Engineer: The target is a TetR family transcriptional regulator from Actinomycetes: MYAAYGNKEQLFRKALDRYGEGPAGYLPEAVRKPTARAVAEHLLRGAVLATTLPGRPAGCLSVQGALATGQSGEAAHKLLVEWRKQGEQRVRERFQAALDEGDLPPGTDPAALARYLFTVAYGVAVQAASGVPRERLQETVEIALRAWPA

The starting design is a 93-residue minibinder: SKKELKKLALLSVENALFMIEEYGDPEYAEHYTLEAILILIAMADNEEALKEAEEIFEFALKVFKGGDATKENMEKIAKMLLKLIDEVFPGVN

A model of the two together, with the target as the first chain:
């Protein structure tokens, strides 16, 4: 029992690591962008594209949501929750670096900015799953980017 | 639910094929391939199903890391995924 469970957890983690590094390219590539605004642009525009593909795309956020409901078992749920927390932490750290460099205005709260960004991305995914077309979601992302701290 | 997860796995397979066929986009093709694989790993309830999921994952990695996401290879990956979906979700519609 333990050995079978451990093997599943190891394989799931390995697949999840690849999923987070390669196929979307969004989070690792986004945090390497030269400015905090470019990070936000890459992440939000990527979220719109990924969630509005023809054929009613599942999208990474829809799959994560379905697995996180506990339907897949506790181990997968726990790994996904931790994986999402790590992604948000990396963006928070990138925004802290941007603040330290003078790329973001003094007094900017990197944690709040990262949370704002992921809140918008999650909202895009929910709206896309409800059938909101890509053009409307692009408008939402442009509003969010227009409000970006100078 | 198992019904929702099966639907998502099937949609992910369809989207993976579509990304090559419509856009020639191997990065998103891999993204959707891995979504199906993650669902199958999570829902596998025996060692044979888990071993099959691992074999698909390793083959898919070889294809995508090698820049070899051709229509032929994607159809092979999709066929392997669809077979395992039927095994992992027996009698689910």
């Amino acid at each position: 029992m333990y050995a079978a469970y451990g093997n599943k957890e190891q394989l799931f983690r390995k697949a999840l690591d690849r999923y987070g590094e390669g196929p979307a390219g969004y989070l690792p590539e986004a945090v390497r962008k030269p400015t905090a605004r470019a990070v936000a642009e890459h992440l939000l525009r990527g979220a719109v594209l990924a969630t509005t593909l023809p054929g009613r795309p599942a999208g990474c956020l829809s799959v994560q949501g379905a697995l996180a409901t506990g339907q897949s078992g506790e181990a997968a749920h726990k790994l996904l929750v931790e994986w999402r927390k790590q992604g948000e932490q990396r963006v928070r750290e990138r925004f802290q670096a941007a603040l330290d460099e003078g790329d973001l205005p003094p007094g900017t709260d990197p944690a709040a900015l990262a949370r704002y960004l992921f809140t918008v991305a999650y909202g895009v995914a929910v709206q896309a799953a409800s059938g909101v077309p890509r053009e409307r979601l692009q408008e939402t992302v442009e509003i969010a980017l227009r409000a970006w701290p100078a | 639910s198992k019904k929702e997860l099966k639907k998502l796995a099937l949609l992910s397979v369809e989207n993976a094929l579509f990304m090559i066929e419509e856009y020639g986009d191997p990065e998103y093709a891999e993204h959707y391939t891995l979504e199906a694989i993650l669902i199958l790993i999570a829902m596998a309830d025996n060692e044979e199903a888990l071993k099959e999921a691992e074999e698909i994952f390793e083959f898919a990695l070889k294809v995508f890391k090698g820049g070899d996401a051709t229509k032929e290879n994607m159809e092979k990956i999709a066929k392997m995924l669809l077979k395992l979906i039927d095994e992992v979700f027996p009698g689910v519609n």

How does it sit?

Analyst: Every structure and outcome here is computed, so the verdicts reflect predictions rather than measured affinities. The binder's second helix runs along the target, laying Leu34, Leu38 and Ile41 across a patch that includes target Leu11, Phe12 and Tyr19. Its third helix covers target Leu11 and Arg18, while its first reaches target Leu53, Ala66 and Leu67.

Engineer: What does glutamate 54 to phenylalanine do in the binder's third helix?

Analyst: Predicted affinity is about the same. Either side chain rests against target Leu11, and the ring finds no additional partner. The starting design remains the parent sequence, which changes only when a variant beats it.

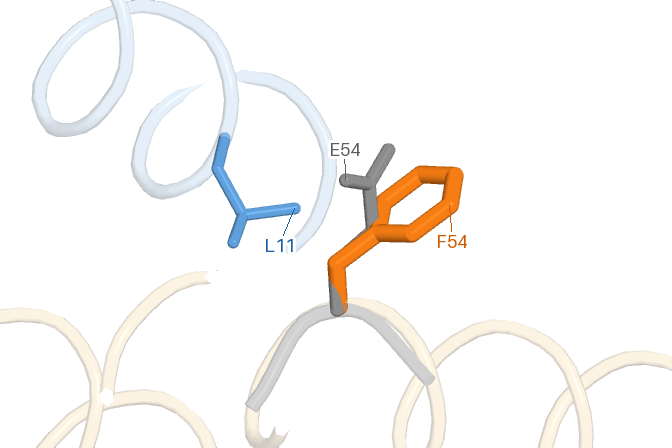
Glutamate 54 to phenylalanine beside target Leu11, with the old side chain gray, the new one orange and the target residue blue. Each close-up shows one of several predicted models, with close polar atoms joined by dashes; some don't hold up in repeat predictions, and the text doesn't count them.

Engineer: And glutamate 35 to glutamine, in the second helix?

Analyst: This variant is more likely to bind, by the model. Both residues hydrogen-bond to target Tyr19. Glutamate also touches target Val63 and bonds to the Cys60 backbone, whereas glutamine lies against target Leu61. Elsewhere, binder Leu5 gains target Ala68, binder Leu8 gains target Gly59 and Gln64, and binder Ile39 loses target Val63. A neutral amide plausibly keeps the hydrogen bond without the cost of burying a charge. Gln35 joins the parent sequence.

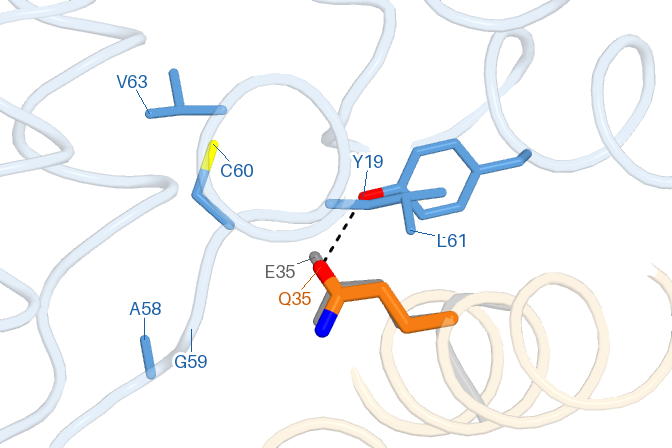
Glutamate 35 to glutamine, with target Tyr19, Cys60, Leu61 and Val63.

Engineer: What about phenylalanine 18 to tyrosine, in the first helix?

Analyst: It comes out level in the prediction, so phenylalanine stays. Both rings lean on target Arg56, and the added hydroxyl makes no hydrogen bond to the target. Binder Ile39 picks up target Leu61 without apparent benefit.

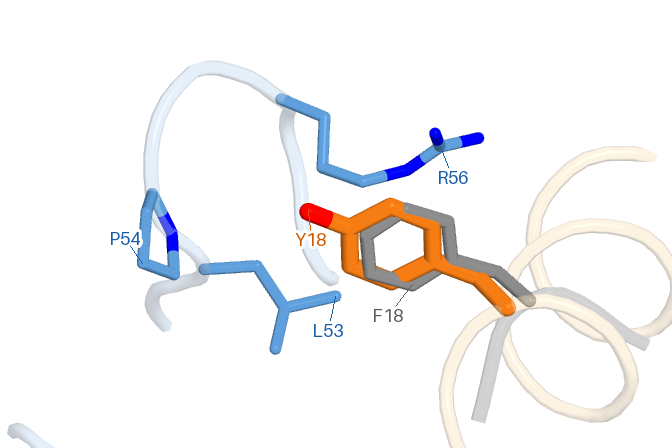
Phenylalanine 18 to tyrosine, with target Leu53, Pro54 and Arg56.

Engineer: How does glutamate 30 to glutamine fare, in the second helix?

Analyst: The substitution is predicted to be harmless, but it isn't kept. A salt bridge to target Arg18 becomes a hydrogen bond, suggesting that a neutral polar partner serves this arginine about as well as a charged one.

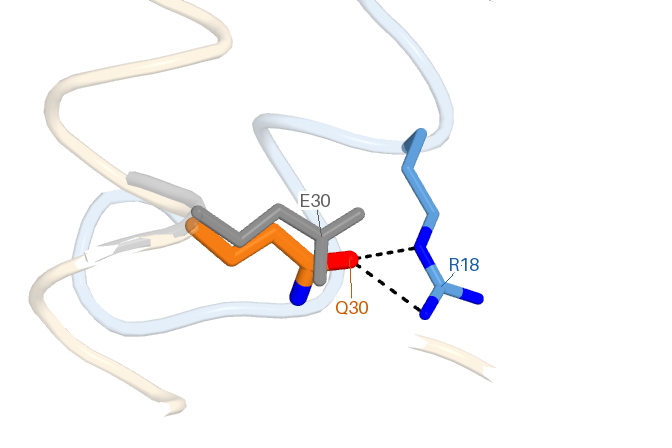
Glutamate 30 to glutamine, beside target Arg18.

Engineer: A turn along that helix, what about leucine 34 to isoleucine?

Analyst: Predicted affinity holds steady, and leucine stays. Both isomers sit against target Arg18 and Tyr19, so the position of the branch seems unimportant. Nearby, binder Phe57 trades target Leu11 for Arg18.

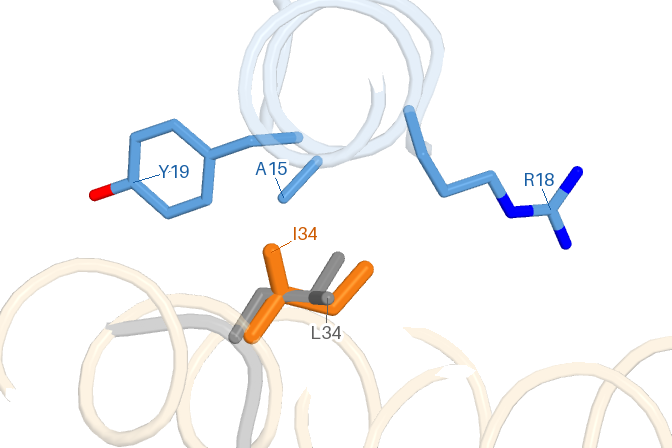
Leucine 34 to isoleucine, with target Ala15, Arg18 and Tyr19.

Engineer: And leucine 34 to tryptophan?

Analyst: It is about as likely to bind as the parent sequence, by the model, and isn't adopted. The much larger side chain meets the same target Arg18 and Tyr19. The site apparently has room for hydrophobic bulk without rewarding it.

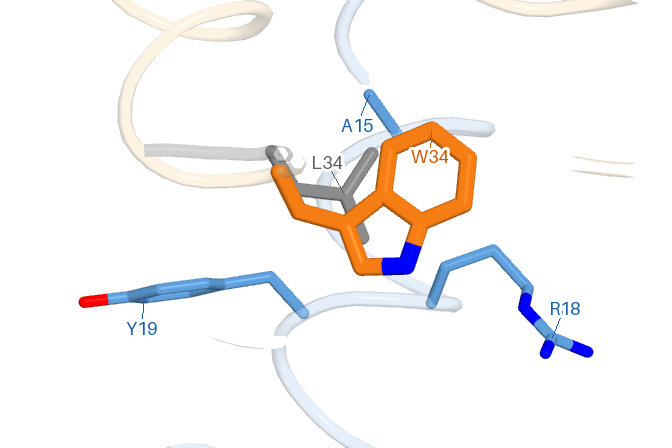
Leucine 34 to tryptophan, with target Ala15, Arg18 and Tyr19.

Engineer: What happens with glutamate 30 to aspartate?

Analyst: The prediction is a tie, so glutamate remains. The shorter acid still forms the salt bridge with target Arg18. Binder Lys65 also leaves that similarly charged arginine and pairs with target Glu21. That looks favorable, and the contacts don't explain why it brings no gain.

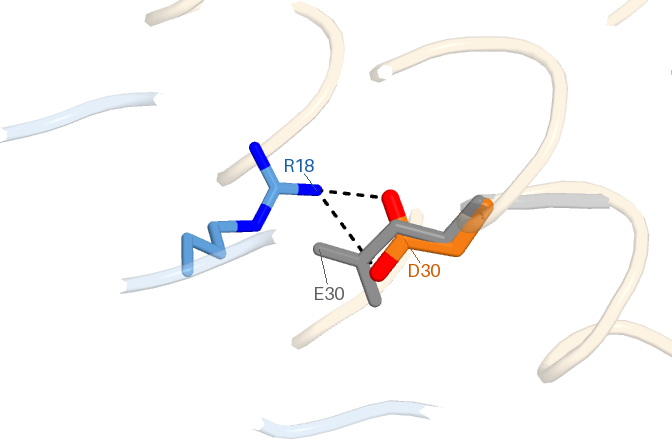
Glutamate 30 to aspartate, beside target Arg18.

Engineer: How about glutamate 47 to tyrosine, early in the third helix?

Analyst: Predicted affinity hardly moves, and the parent sequence stands. Glutamate touches target Ala4, while tyrosine has no lasting partner on the target. That contact appears dispensable.

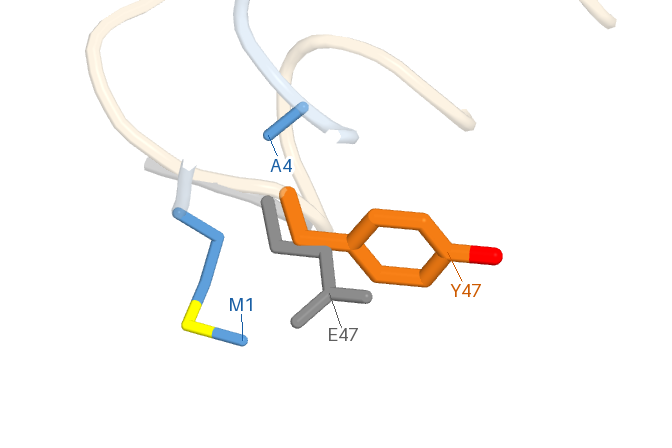
Glutamate 47 to tyrosine, with target Met1 and Ala4.

Engineer: What does alanine 42 to arginine do, near the end of the second helix?

Analyst: It is predicted to be harmful, so alanine stays. The backbone hydrogen bond to target Lys8 survives, but the methyl group's contact with target Phe12 goes. Arginine instead reaches target Gly73, Ala76 and His77 and bonds to the backbone of target Gly65 and Ala68. Fitting a long, charged side chain into this spot probably costs more than those new contacts return.

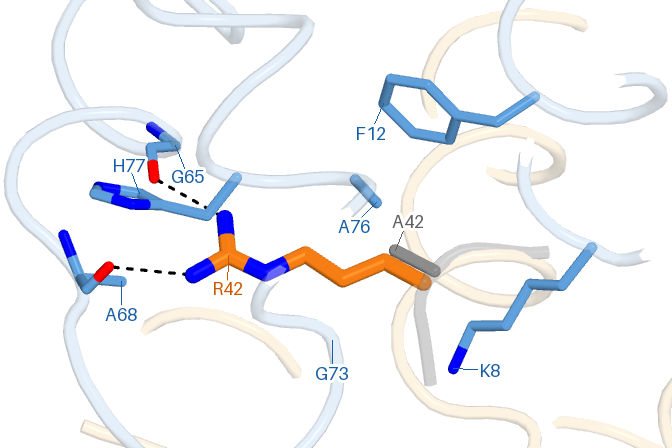
Alanine 42 to arginine, with target Lys8, Phe12, Gly65, Ala68, Gly73, Ala76 and His77.

Engineer: And glutamate 47 to asparagine?

Analyst: This one comes out even in the prediction and isn't kept. Like tyrosine, asparagine gives up target Ala4 and finds no stable replacement. Neither that contact nor the negative charge seems to matter much.

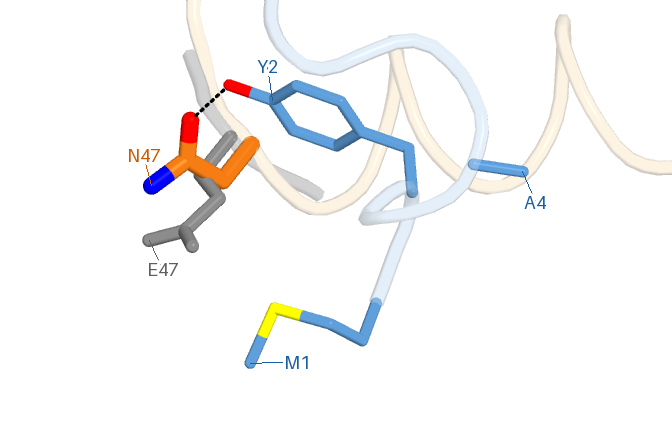
Glutamate 47 to asparagine, with target Met1, Tyr2 and Ala4.

Engineer: What about glutamate 14 to alanine, in the first helix?

Analyst: Predicted affinity is lower, and glutamate is retained. It forms a salt bridge with Arg56 in a target loop, whereas alanine, short and uncharged, makes no consistent contact. The charge pair likely helps hold the first helix against that loop.

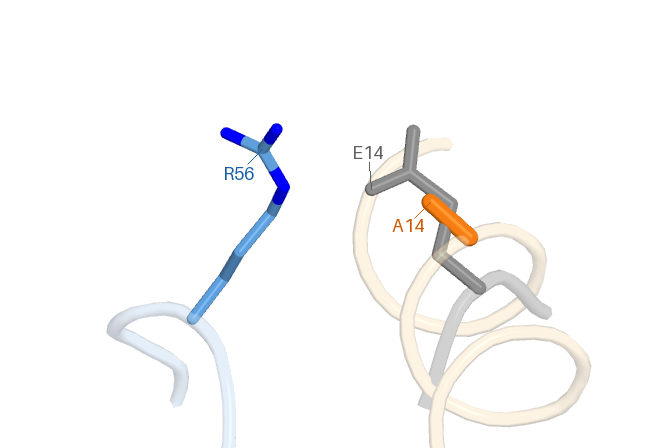
Glutamate 14 to alanine, beside target Arg56.

Engineer: In the binder's third helix, how does leucine 61 to aspartate fare?

Analyst: By the model, it is no more or less likely to bind, so leucine stays. A nonpolar contact with target Arg18 becomes a salt bridge. Binder Lys65 leaves that arginine, and binder Phe57 moves onto it from target Leu11. The new charge pair may simply offset the lost packing.

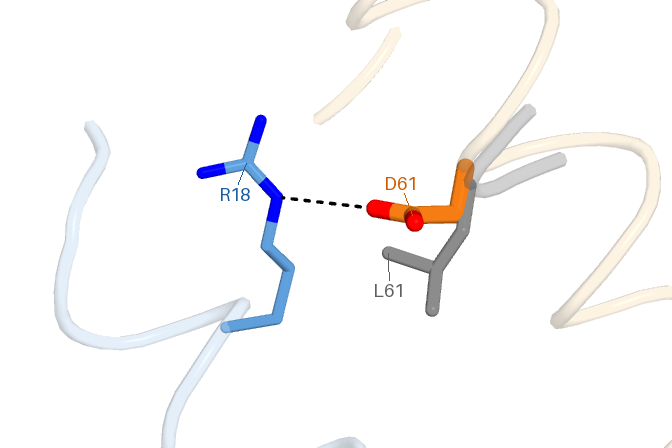
Binder leucine 61 to aspartate, beside target Arg18.

Engineer: And leucine 61 to phenylalanine?

Analyst: It is predicted to be harmless, with no gain to carry forward. The ring lies against target Arg18 as leucine does. Binder Phe57 and Lys65 shift as they do with aspartate, and binder Ala42 gains target Ala76. With aliphatic, acidic and aromatic residues faring alike, this position looks permissive.

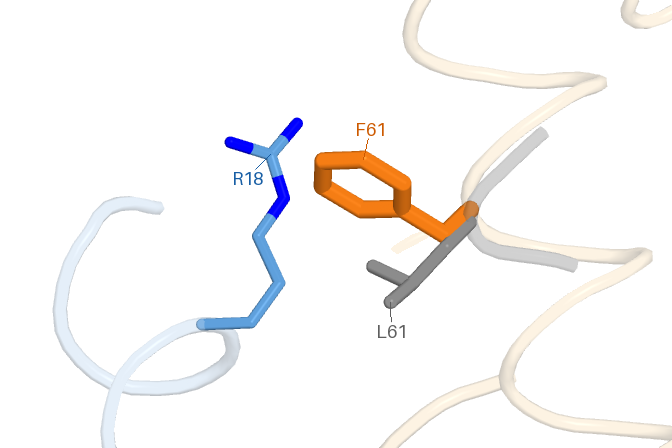
Binder leucine 61 to phenylalanine, beside target Arg18.

Engineer: What about alanine 44 to aspartate, in the loop after the second helix?

Analyst: The prediction is essentially unchanged, and alanine remains. Both residues hydrogen-bond to target Lys8 through their backbone, which needs no particular side chain. The added acid forms no salt bridge with that lysine.

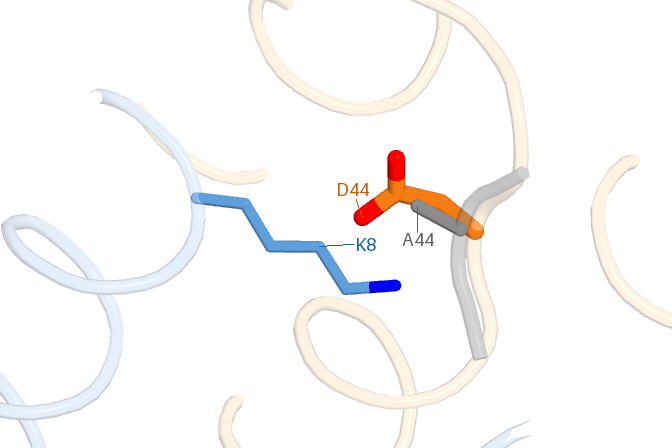
Alanine 44 to aspartate, beside target Lys8.

Engineer: How does glutamine 35 to isoleucine do?

Analyst: That variant comes out behind in the prediction, so glutamine stays. Isoleucine touches target Tyr19 but cannot hydrogen-bond to it, and the contact with target Leu61 goes. Binder Leu8 loses target Gly59, and binder Asn15 loses target Leu53 and its bond to the target Pro57 backbone, although binder Tyr28 gains Leu53. Being uncharged is apparently not enough here: the site seems to want a polar group too.

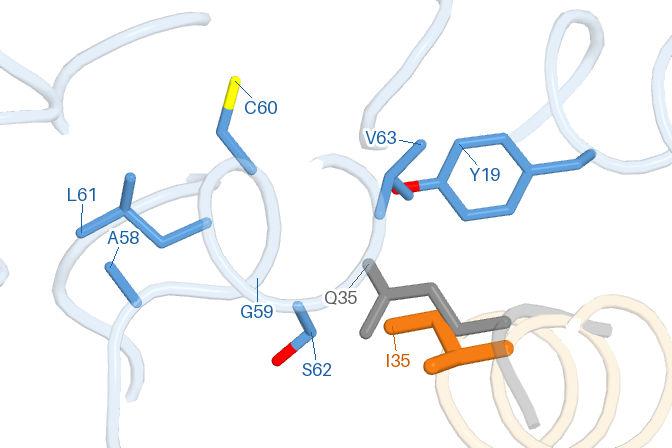
Glutamine 35 to isoleucine, with target Tyr19 and Ala58 through Val63.

Engineer: And glutamate 4 to methionine, early in the first helix?

Analyst: Predicted affinity is similar, and the parent sequence stands. Glutamate only grazes target Ala68, and methionine brushes target Gln64 and Ala68. Such glancing contact probably gives either side chain little influence.

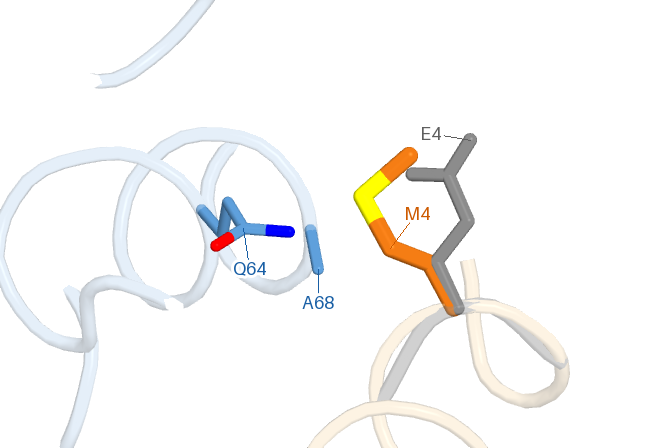
Glutamate 4 to methionine, with target Gln64 and Ala68.

Engineer: What does glutamate 27 to tyrosine do, at the start of the second helix?

Analyst: It draws level in the prediction and isn't adopted. Tyrosine keeps the contact with target Pro23 and extends to Gly22, but covering that extra surface seems to add little.

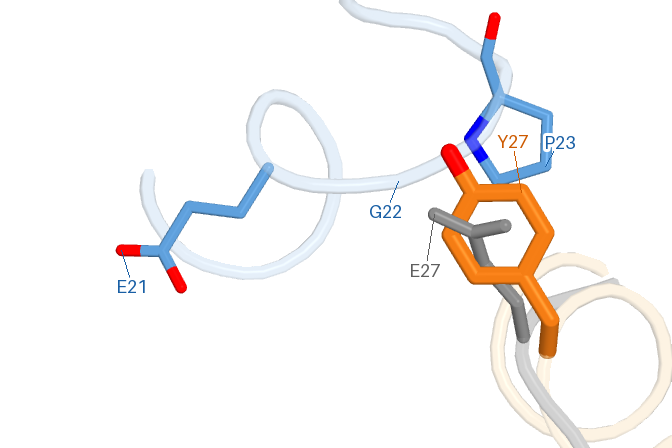
Glutamate 27 to tyrosine, with target Glu21, Gly22 and Pro23.

Engineer: And glutamate 27 to aspartate?

Analyst: Predicted affinity is higher, and Asp27 enters the parent sequence. It touches target Pro23 just as glutamate does, so its own contact doesn't explain the gain. Binder Tyr28 moves from target Pro23 to Ala24 and Ala50, binder His31 also leaves Pro23, and binder Phe18 gains target Leu53. A side chain shorter than glutamate or tyrosine may let these rings settle more favorably.

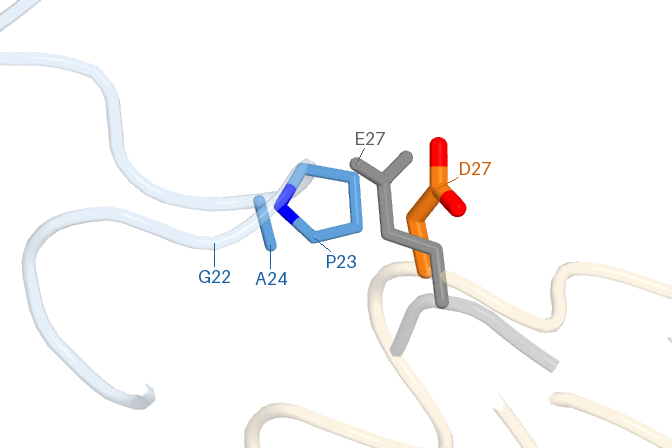
Glutamate 27 to aspartate, with target Gly22, Pro23 and Ala24.

Engineer: Which design is best overall?

Analyst: The one combining glutamate 35 to glutamine with glutamate 27 to aspartate. It comes out far ahead of the start in the prediction, with a confidently modelled interface. Its sequence is: SKKELKKLALLSVENALFMIEEYGDPDYAEHYTLQAILILIAMADNEEALKEAEEIFEFALKVFKGGDATKENMEKIAKMLLKLIDEVFPGVN

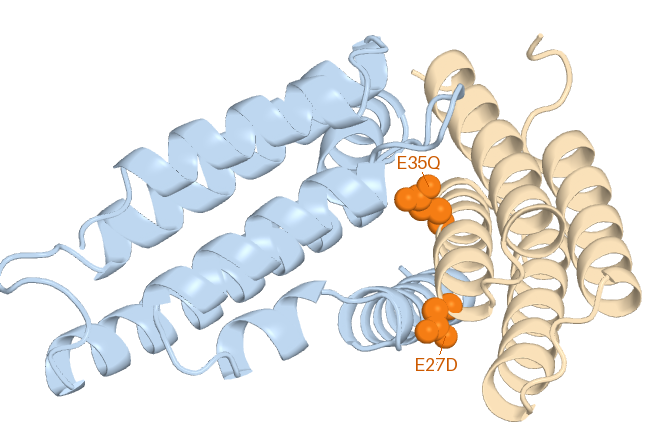
The whole final complex, with the target pale blue, the binder pale orange and the substituted Asp27 and Gln35 side chains as orange spheres.

Engineer: So what does this target want from a binder?

Analyst: The predictions favor a neutral hydrogen-bonding residue at binder position 35, facing target Tyr19, a short aspartate at 27 beside target Pro23, an acid at 14 for target Arg56, and a small alanine at 42 against target Phe12. Binder Leu38, Ile41, Leu50 and Phe57 supply hydrophobic contact, while binder Asn15 and Tyr32 bond to the target's backbone, though no variant tests those positions.

There is more freedom around target Arg18, where binder position 30 accepts an acid or an amide, 34 takes hydrophobic residues of different sizes, and 61 tolerates varied chemistry. The substitutions at binder positions 4, 18, 44, 47 and 54 make little predicted difference. The predictions argue against a negative charge or a purely hydrophobic side chain at 35, a long, charged one at 42, and removing the acid at 14.